# Nanobody variants against Arcobacteraceae Rad50

The starting design was a nanobody (VHH) that sat with its CDR2 and CDR3 loops against a mostly helical surface of the DNA repair protein Rad50 from Arcobacteraceae. All structures and binding outcomes described here were computed, and none was measured.

Target, possibly a single domain of the protein: MNAKIKQLKDILEDDALLELDETIKEVSKNIKTEDDKEELQYLKDLKKYFEEVLVAISKDELEVEQAEDILAVLNEMQLEDDI

Starting binder: EVQLVESGGGLVQPGGSLRLSCAASGFTFSSYFMYWVRQAPGKGLEWVSEIWPLINIKKYPQSVRGRFTISRDNAKNTLYLQMNSLRPEDTAVYYCAKPERPFSDNSYNVDGLVRGQGTLVTVSS

Structure prediction before any mutation:
Amino acid sequence: MNAKIKQLKDILEDDALLELDETIKEVSKNIKTEDDKEELQYLKDLKKYFEEVLVAISKDELEVEQAEDILAVLNEMQLEDDI
Amino acid sequence: EVQLVESGGGLVQPGGSLRLSCAASGFTFSSYFMYWVRQAPGKGLEWVSEIWPLINIKKYPQSVRGRFTISRDNAKNTLYLQMNSLRPEDTAVYYCAKPERPFSDNSYNVDGLVRGQGTLVTVSS
């Protein structure tokens, strides 16, 4: 397995999906408005996207350039969230 | 300001081909699920294609599978729909569409998508 694909797989399995599952749980407990419901649906969509990336990796269907692009976007999302 | 500008529609005979383009601006195009949806005269919106951001997933309903191909060029912020073997029932206004947020898959709710002005495709003898 290419090093970038391995890096992406590890980040998704060991970090992003775990954090996302926790966030989904917290948002689900505190639904008060339509905006809260929309946020929950967004988080579920994002989880589905990450899961399909892992499926593509498991089938050896993800290219190195795609993994690099996804890693770059994940890094930008993390920086924006910290700010 | 988000803009989606469709082009490439026209009149074509059954069995013919057209290629639609959609110029996108005002958002980070590469991070979005992108869609083609269409509206036939007197009908509601129908989803006709979906392309996922950054991975090679493309989806089609049975009505167009094997005839239509969605593609994107992230460097040019452009979405495409190649339509082959066109039939009279493909006559519709075709819209380029996106969800409001990156990485959101909203194919089940086409009414919630942000759409351009559309481009008319007429398939007729």

Residues are numbered sequentially along each chain, not by an antibody scheme. In CDR2, Trp52, Pro53 and Ile55 gathered around target Tyr49, Leu54 lay against target Asp69 and Ile70, and Asn56 hydrogen bonded to target Gln66. In CDR3, Phe103 rested on target Leu46, Tyr49 and Val73, while Arg101 and Asp105 formed salt bridges with target Glu39 and Lys48, respectively. Each variant was built from and compared with the reference, the best design up to that point.

## Contacts from the three CDR loops

P102L replaced a CDR3 proline whose backbone hydrogen bonded to target Tyr42. The variant was a poorer predicted binder and was dropped. The nanobody adopted a different pose, with Leu102 against target Asp69, Ile70 and Val73. Proline restricts the backbone and may have held the loop in shape for the original contact.

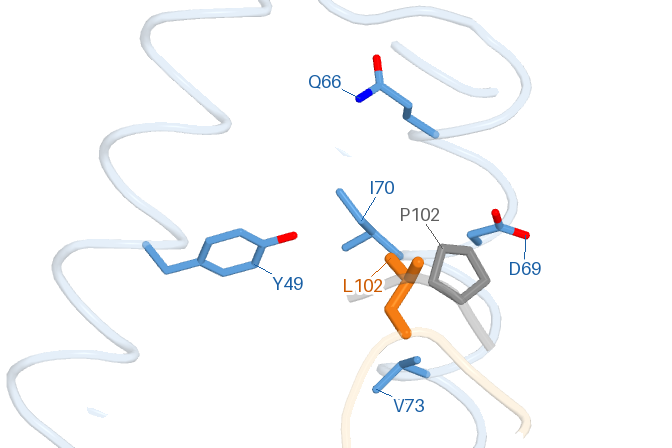
P102L near target Tyr49, Asp69, Ile70 and Val73, with the old binder laid onto the new pose, the old side chain gray, the new one orange and target residues blue. In every panel, a dashed line is a polar contact in that particular model; a bond that most other predictions lack is treated as absent in the text.

S31F changed a CDR1 serine that grazed target Val73, and W52Y changed a CDR2 tryptophan lying against target Lys48, Tyr49 and Glu52. Together they were expected to enhance affinity, and the variant became the reference. Phe31 packed against Val73, while Tyr52 kept the Tyr49 and Glu52 contacts. Binder Lys59 also no longer sat near the like charge of target Lys48. Better coverage of the valine or less repulsion could have helped, but neither mutation was tested alone.

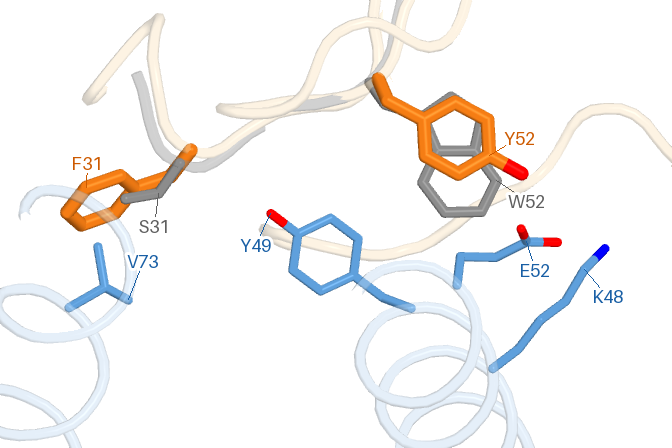
W52Y and S31F with target Lys48, Tyr49, Glu52 and Val73.

In CDR3, R101H was paired with Y108D. Arg101 had bridged to target Glu39 and leaned on target Tyr42, whereas Tyr108 only brushed target Gln41. The pair was predicted to be deleterious and was not kept. His101 made no salt bridge and scarcely reached Tyr42, Asp108 had no lasting contact, and binder Pro102 exchanged its hydrogen bond to Tyr42 for packing. Removing a positive charge and adding a negative one probably suited this acidic target poorly.

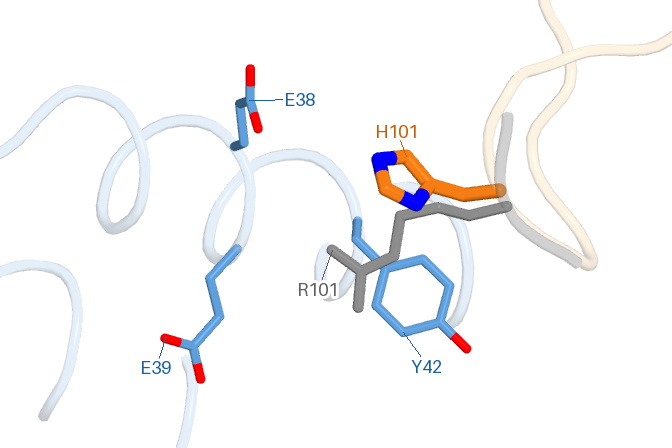
R101H with target Glu38, Glu39 and Tyr42.

F31H altered the CDR1 ring resting on target Val73, and D111E lengthened a CDR3 residue with no stable target contact. This variant was superior by the score and took over as the reference. His31 still covered Val73, Glu111 remained unengaged, and binder Phe103 gained a contact with target Met77. A more polar ring may fit better beside the acidic target Glu76, though the contacts did not show which mutation mattered.

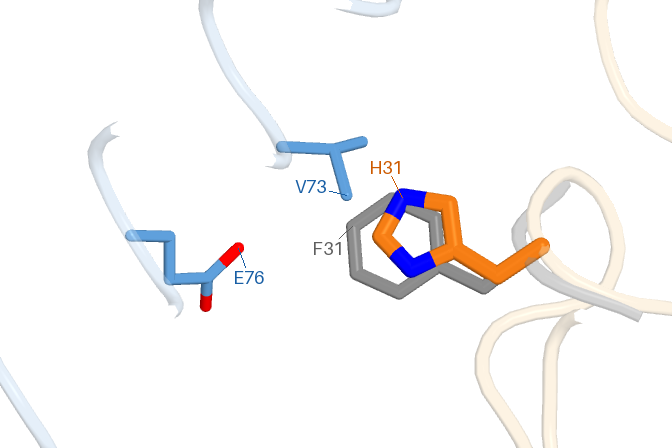
F31H with target Val73 and Glu76.

## Around target Glu39 and Glu52

R101F put an aromatic ring in place of the CDR3 arginine that engaged target Glu39 and Tyr42. It was expected to reduce affinity, so the reference stood. Phe101 preserved the packing against Tyr42 but could not pair with Glu39, which suggested that the charge contributed something packing could not replace.

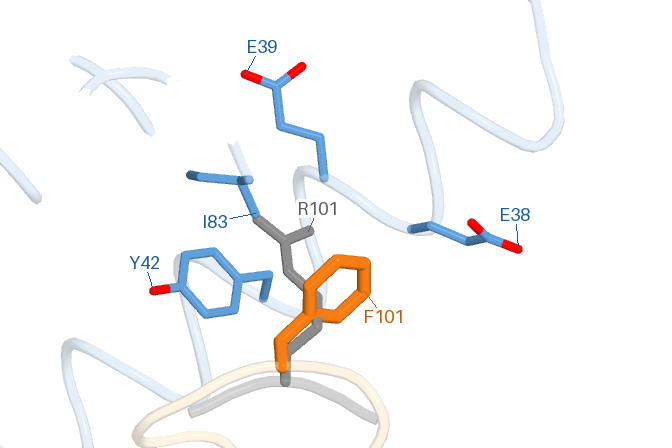
R101F with target Glu38, Glu39, Tyr42 and Ile83.

I57R replaced a CDR2 isoleucine that, in the reference, made only glancing contact with target Glu52. The result was a better predicted binder and became the new reference. Arg57 lay along Glu52 and formed a salt bridge with it, as arginine's long chain and charged tip allow. This apparently outweighed the loss of packing between binder Ile55 and target Val53, and between binder Phe103 and target Leu46.

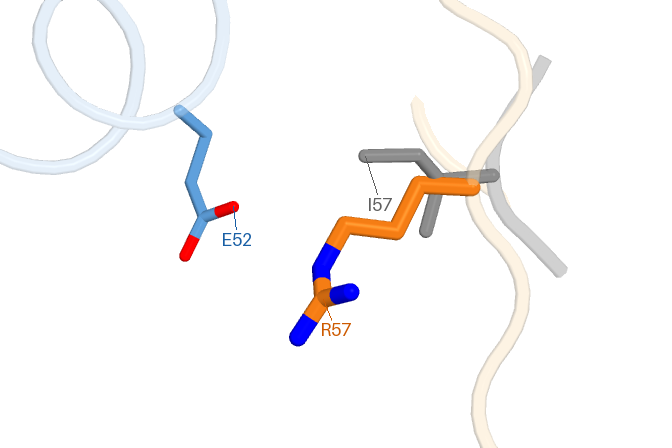
I57R with target Glu52.

R101G removed the CDR3 side chain that reached target Glu39 and Tyr42. The mutation was predicted to be strongly deleterious and was discarded. Gly101 made no persistent contact with the target. Unlike phenylalanine, glycine gave up the packing as well as the charge, and may also have loosened the loop, which could explain the larger penalty.

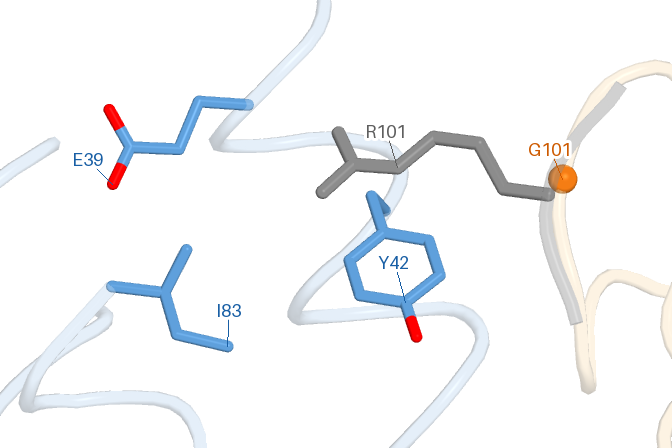
R101G with target Glu39, Tyr42 and Ile83.

Y52M and R101V changed both main loops, where Tyr52 now rested on target Glu52 and Arg101 still held target Glu39 and Tyr42. By the score, the variant was far inferior to the reference. Met52 and Val101 kept the packing, but the Glu39 salt bridge disappeared, as did the hydrogen bonds from binder Asn56 and Pro102. Binder Arg57 stopped packing on Glu52, gained a bridge to target Glu61 and came near the like charge of target Lys59. The lost polar contacts were a likely cause, though each mutation's share was unclear.

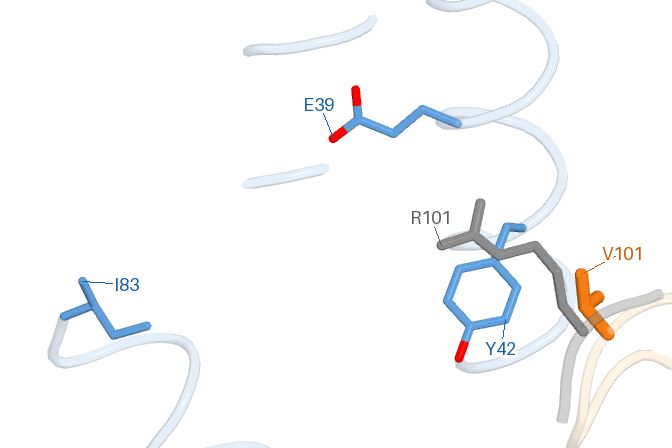
R101V with target Glu39, Tyr42 and Ile83.

## The CDR2 tip and its surroundings

L54H replaced the CDR2 leucine lying on target Asp69 and Ile70, and D105K reversed the CDR3 charge paired with target Lys48. The combination was expected to reduce affinity greatly and was rejected. His54 kept the packing and hydrogen bonded to target Tyr49, Asp69 and, through the backbone, Gln66. Lys105 turned to target Asp45 and bridged to target Glu52. Although further hydrogen bonds appeared elsewhere, binder Pro53 and Asn56 lost theirs, and binder Ile55 left target Leu62. The new polar contacts apparently could not make up for a disturbed CDR2 and the missing Lys48 bridge.

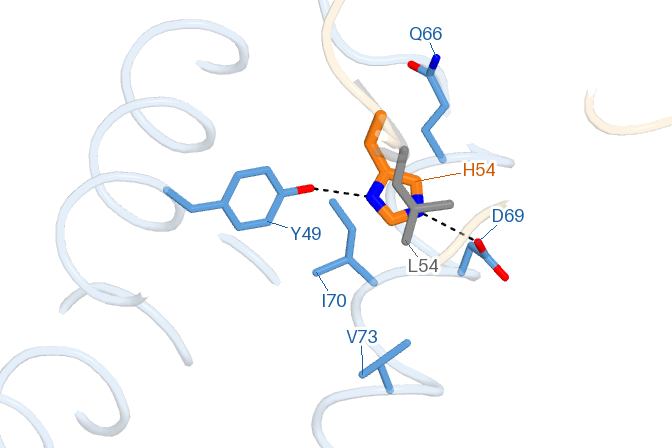
L54H with target Tyr49, Gln66, Asp69 and Ile70.

L54F enlarged the same leucine over target Asp69 and Ile70, while P102I replaced the CDR3 proline bonded to target Tyr42. This made a poorer predicted binder, and neither mutation was retained. Phe54 added target Val73 and a backbone hydrogen bond to target Gln66. Ile102 kept its backbone bond and touched target Met77, and binder Phe103 reached target Leu46 and Phe50. These added contacts did not explain the result, although both variants that lacked Pro102 fared worse.

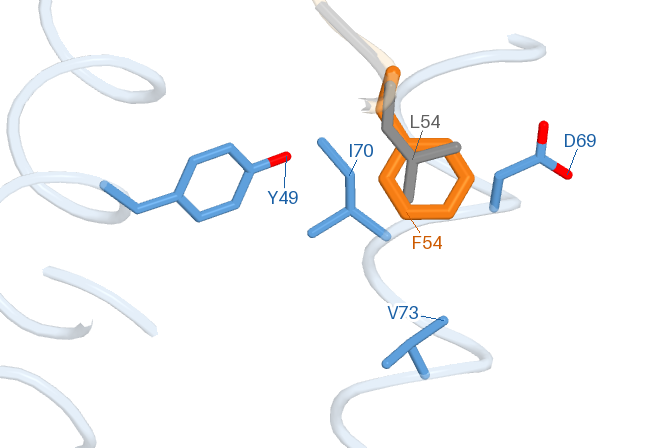
L54F with target Tyr49, Asp69, Ile70 and Val73.

F33L exchanged a CDR1 ring that lay against target Tyr49, and L54I moved the branch point of the side chain on target Asp69 and Ile70. A large reduction in affinity was expected, leaving the reference unchanged. Leu33 lost steady contact with the target, whereas Ile54 kept its partners and added target Gln66. Binder Asn56 lost its hydrogen bond and binder Ser104 let go of target Tyr42 and Asp45, despite some gains nearby. Leucine may have been too short to reach Tyr49, or isoleucine may have shifted CDR2.

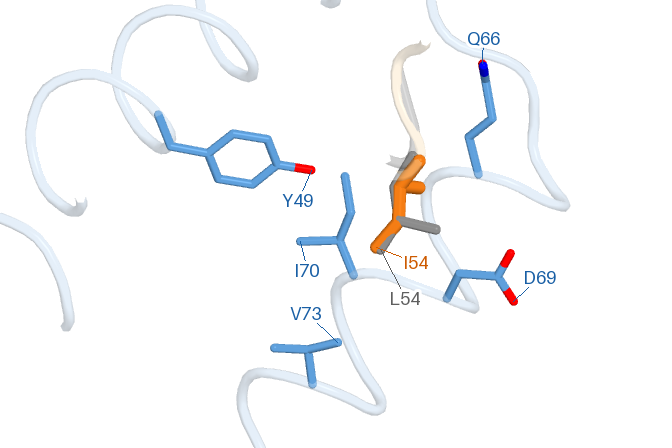
L54I with target Tyr49, Gln66, Asp69 and Ile70.

Y52N and L54K placed polar side chains in CDR2, where Tyr52 had covered target Glu52 and Leu54 had covered target Asp69 and Ile70. The variant was a much poorer predicted binder and was set aside. It could not be placed reliably on the target, so no new contacts could be read. Losing the ring and bringing a charge up to the nonpolar Ile70 were both plausible causes.

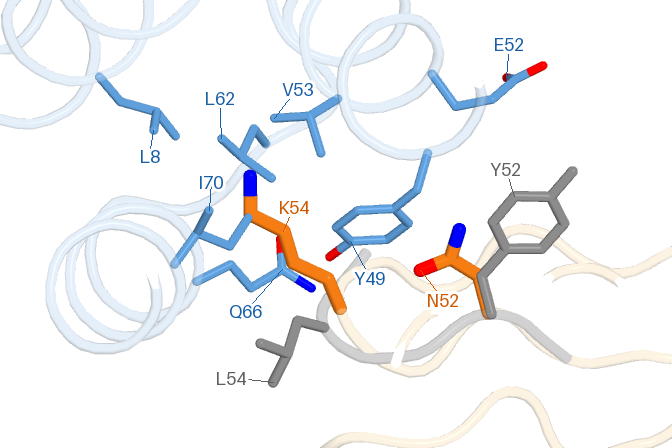
L54K and Y52N, with the variant laid onto the earlier design's pose, near target Tyr49, Glu52, Gln66 and Ile70.

## Along the target's Tyr49 helix

H31E changed the CDR1 histidine on target Val73, and F103W enlarged the CDR3 ring contacting target Tyr49, Val73 and Met77. The pair was inferior by the score and was not carried forward. Trp103 kept those contacts and added target Leu46, but Glu31 no longer packed on Val73 and sat close to target Glu76. Binder Ser104 also came off target Tyr42. Repulsion between the glutamates was a likely cost, although the bulk of tryptophan could have contributed.

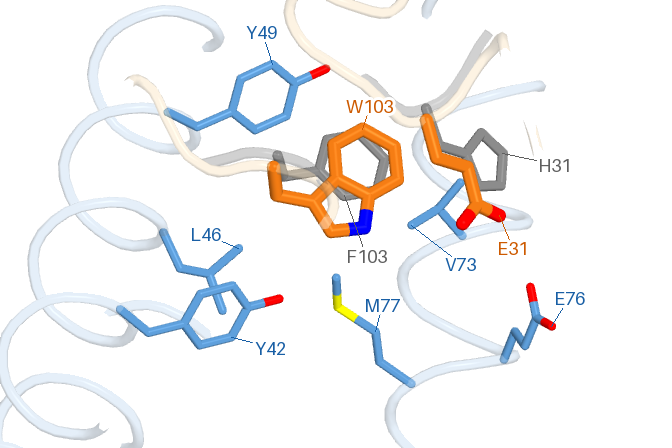
F103W and H31E with target Leu46, Tyr49, Val73, Glu76 and Met77.

Y52R offered a positive charge in place of the CDR2 ring on target Glu52. It was predicted to be severely deleterious, and the tyrosine stayed. No dependable pose emerged. Binder position 52 seemed to need an aromatic shape, so a nearby acid was not enough to make arginine suitable, even though arginine had helped at binder position 57.

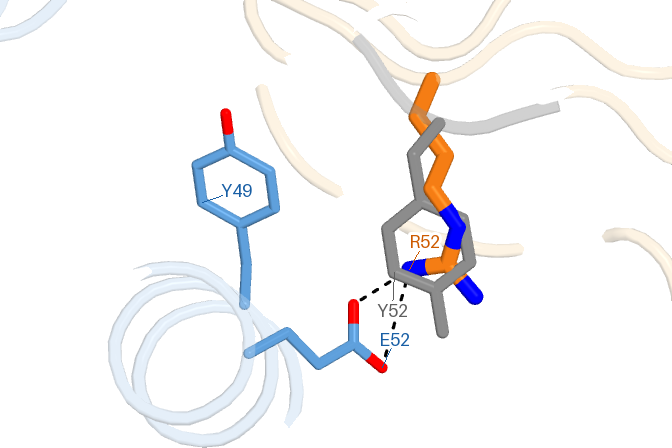
Y52R with target Tyr49 and Glu52.

Y52N was combined with D105S, replacing the ring on target Glu52 and the CDR3 aspartate paired with target Lys48. This variant was far inferior by the score and was dropped. Its position on the target was too uncertain to assign contacts. The small neutral side chains presumably supplied neither the ring's packing surface nor the charge pairing.

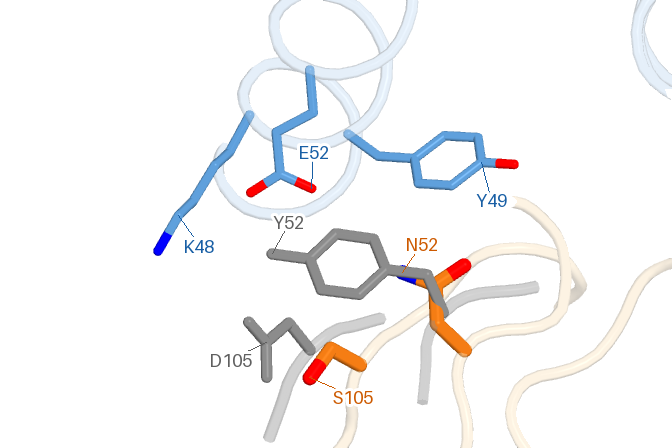
Y52N and D105S with target Lys48, Tyr49 and Glu52.

P53Y replaced the CDR2 proline that packed against target Tyr49 and hydrogen bonded to it through the backbone. Alongside it, S104R replaced the CDR3 serine that touched target Tyr42 and bonded to target Asp45. The mutations were expected to reduce affinity sharply and were not kept. Tyr53 bonded to target Gln66 and Asp69 instead, while Arg104 stayed on Tyr42 but traded Asp45 for the backbone of target Glu38. Binder Tyr52 and Arg57 both lost their packing on target Glu52, suggesting that the larger side chains had displaced the loops.

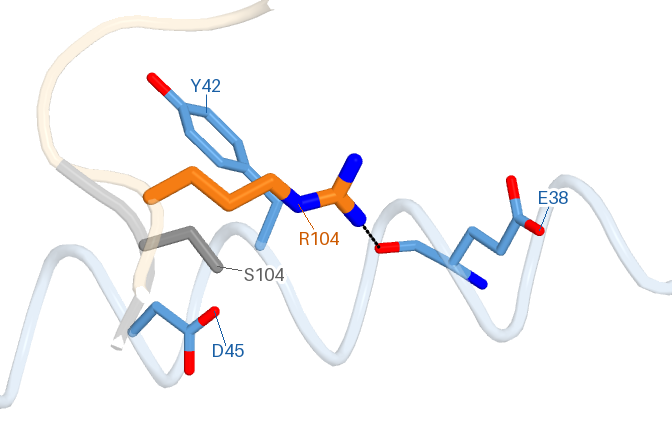
S104R with target Glu38, Tyr42 and Asp45.

## The whole interface

The best design was the reference established by I57R, a far better predicted binder than the start, with a confidently modelled interface. It carried S31H (by way of phenylalanine), W52Y, I57R and D111E.

Final binder: EVQLVESGGGLVQPGGSLRLSCAASGFTFSHYFMYWVRQAPGKGLEWVSEIYPLINRKKYPQSVRGRFTISRDNAKNTLYLQMNSLRPEDTAVYYCAKPERPFSDNSYNVEGLVRGQGTLVTVSS

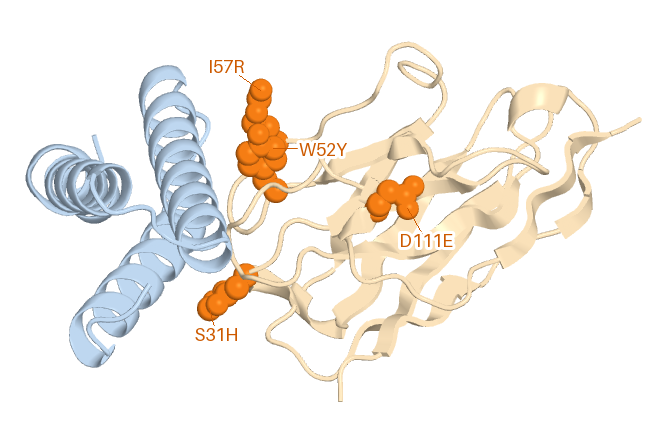
The final complex, with the target pale blue, the binder pale orange and the side chains that differ from the start as orange spheres.

The predictions favored a binder that covered target Tyr49, Ile70, Val73 and Met77 with nonpolar side chains, here Phe33, Pro53, Leu54 and Phe103. Beside these, they favored an uncharged ring at binder position 31 and an aromatic residue at binder position 52, histidine and tyrosine in the best design. Binder Asn56, Ser104, Tyr108 and the Pro102 backbone supplied hydrogen bonds. Many of these preferences rested on paired mutations or on contacts alone, so they remained tentative.

Around that core, the predictions favored complementary charges: binder Arg101 for target Glu39, binder Arg57 for target Glu52 and binder Asp105 for target Lys48, with both arginines supported by single mutations. They argued against replacing binder Arg101, Pro102 or the ring at position 52. Less directly, they disfavored replacing binder Leu54, putting an acid beside target Glu76, and adding bulk at binder positions 53 and 104.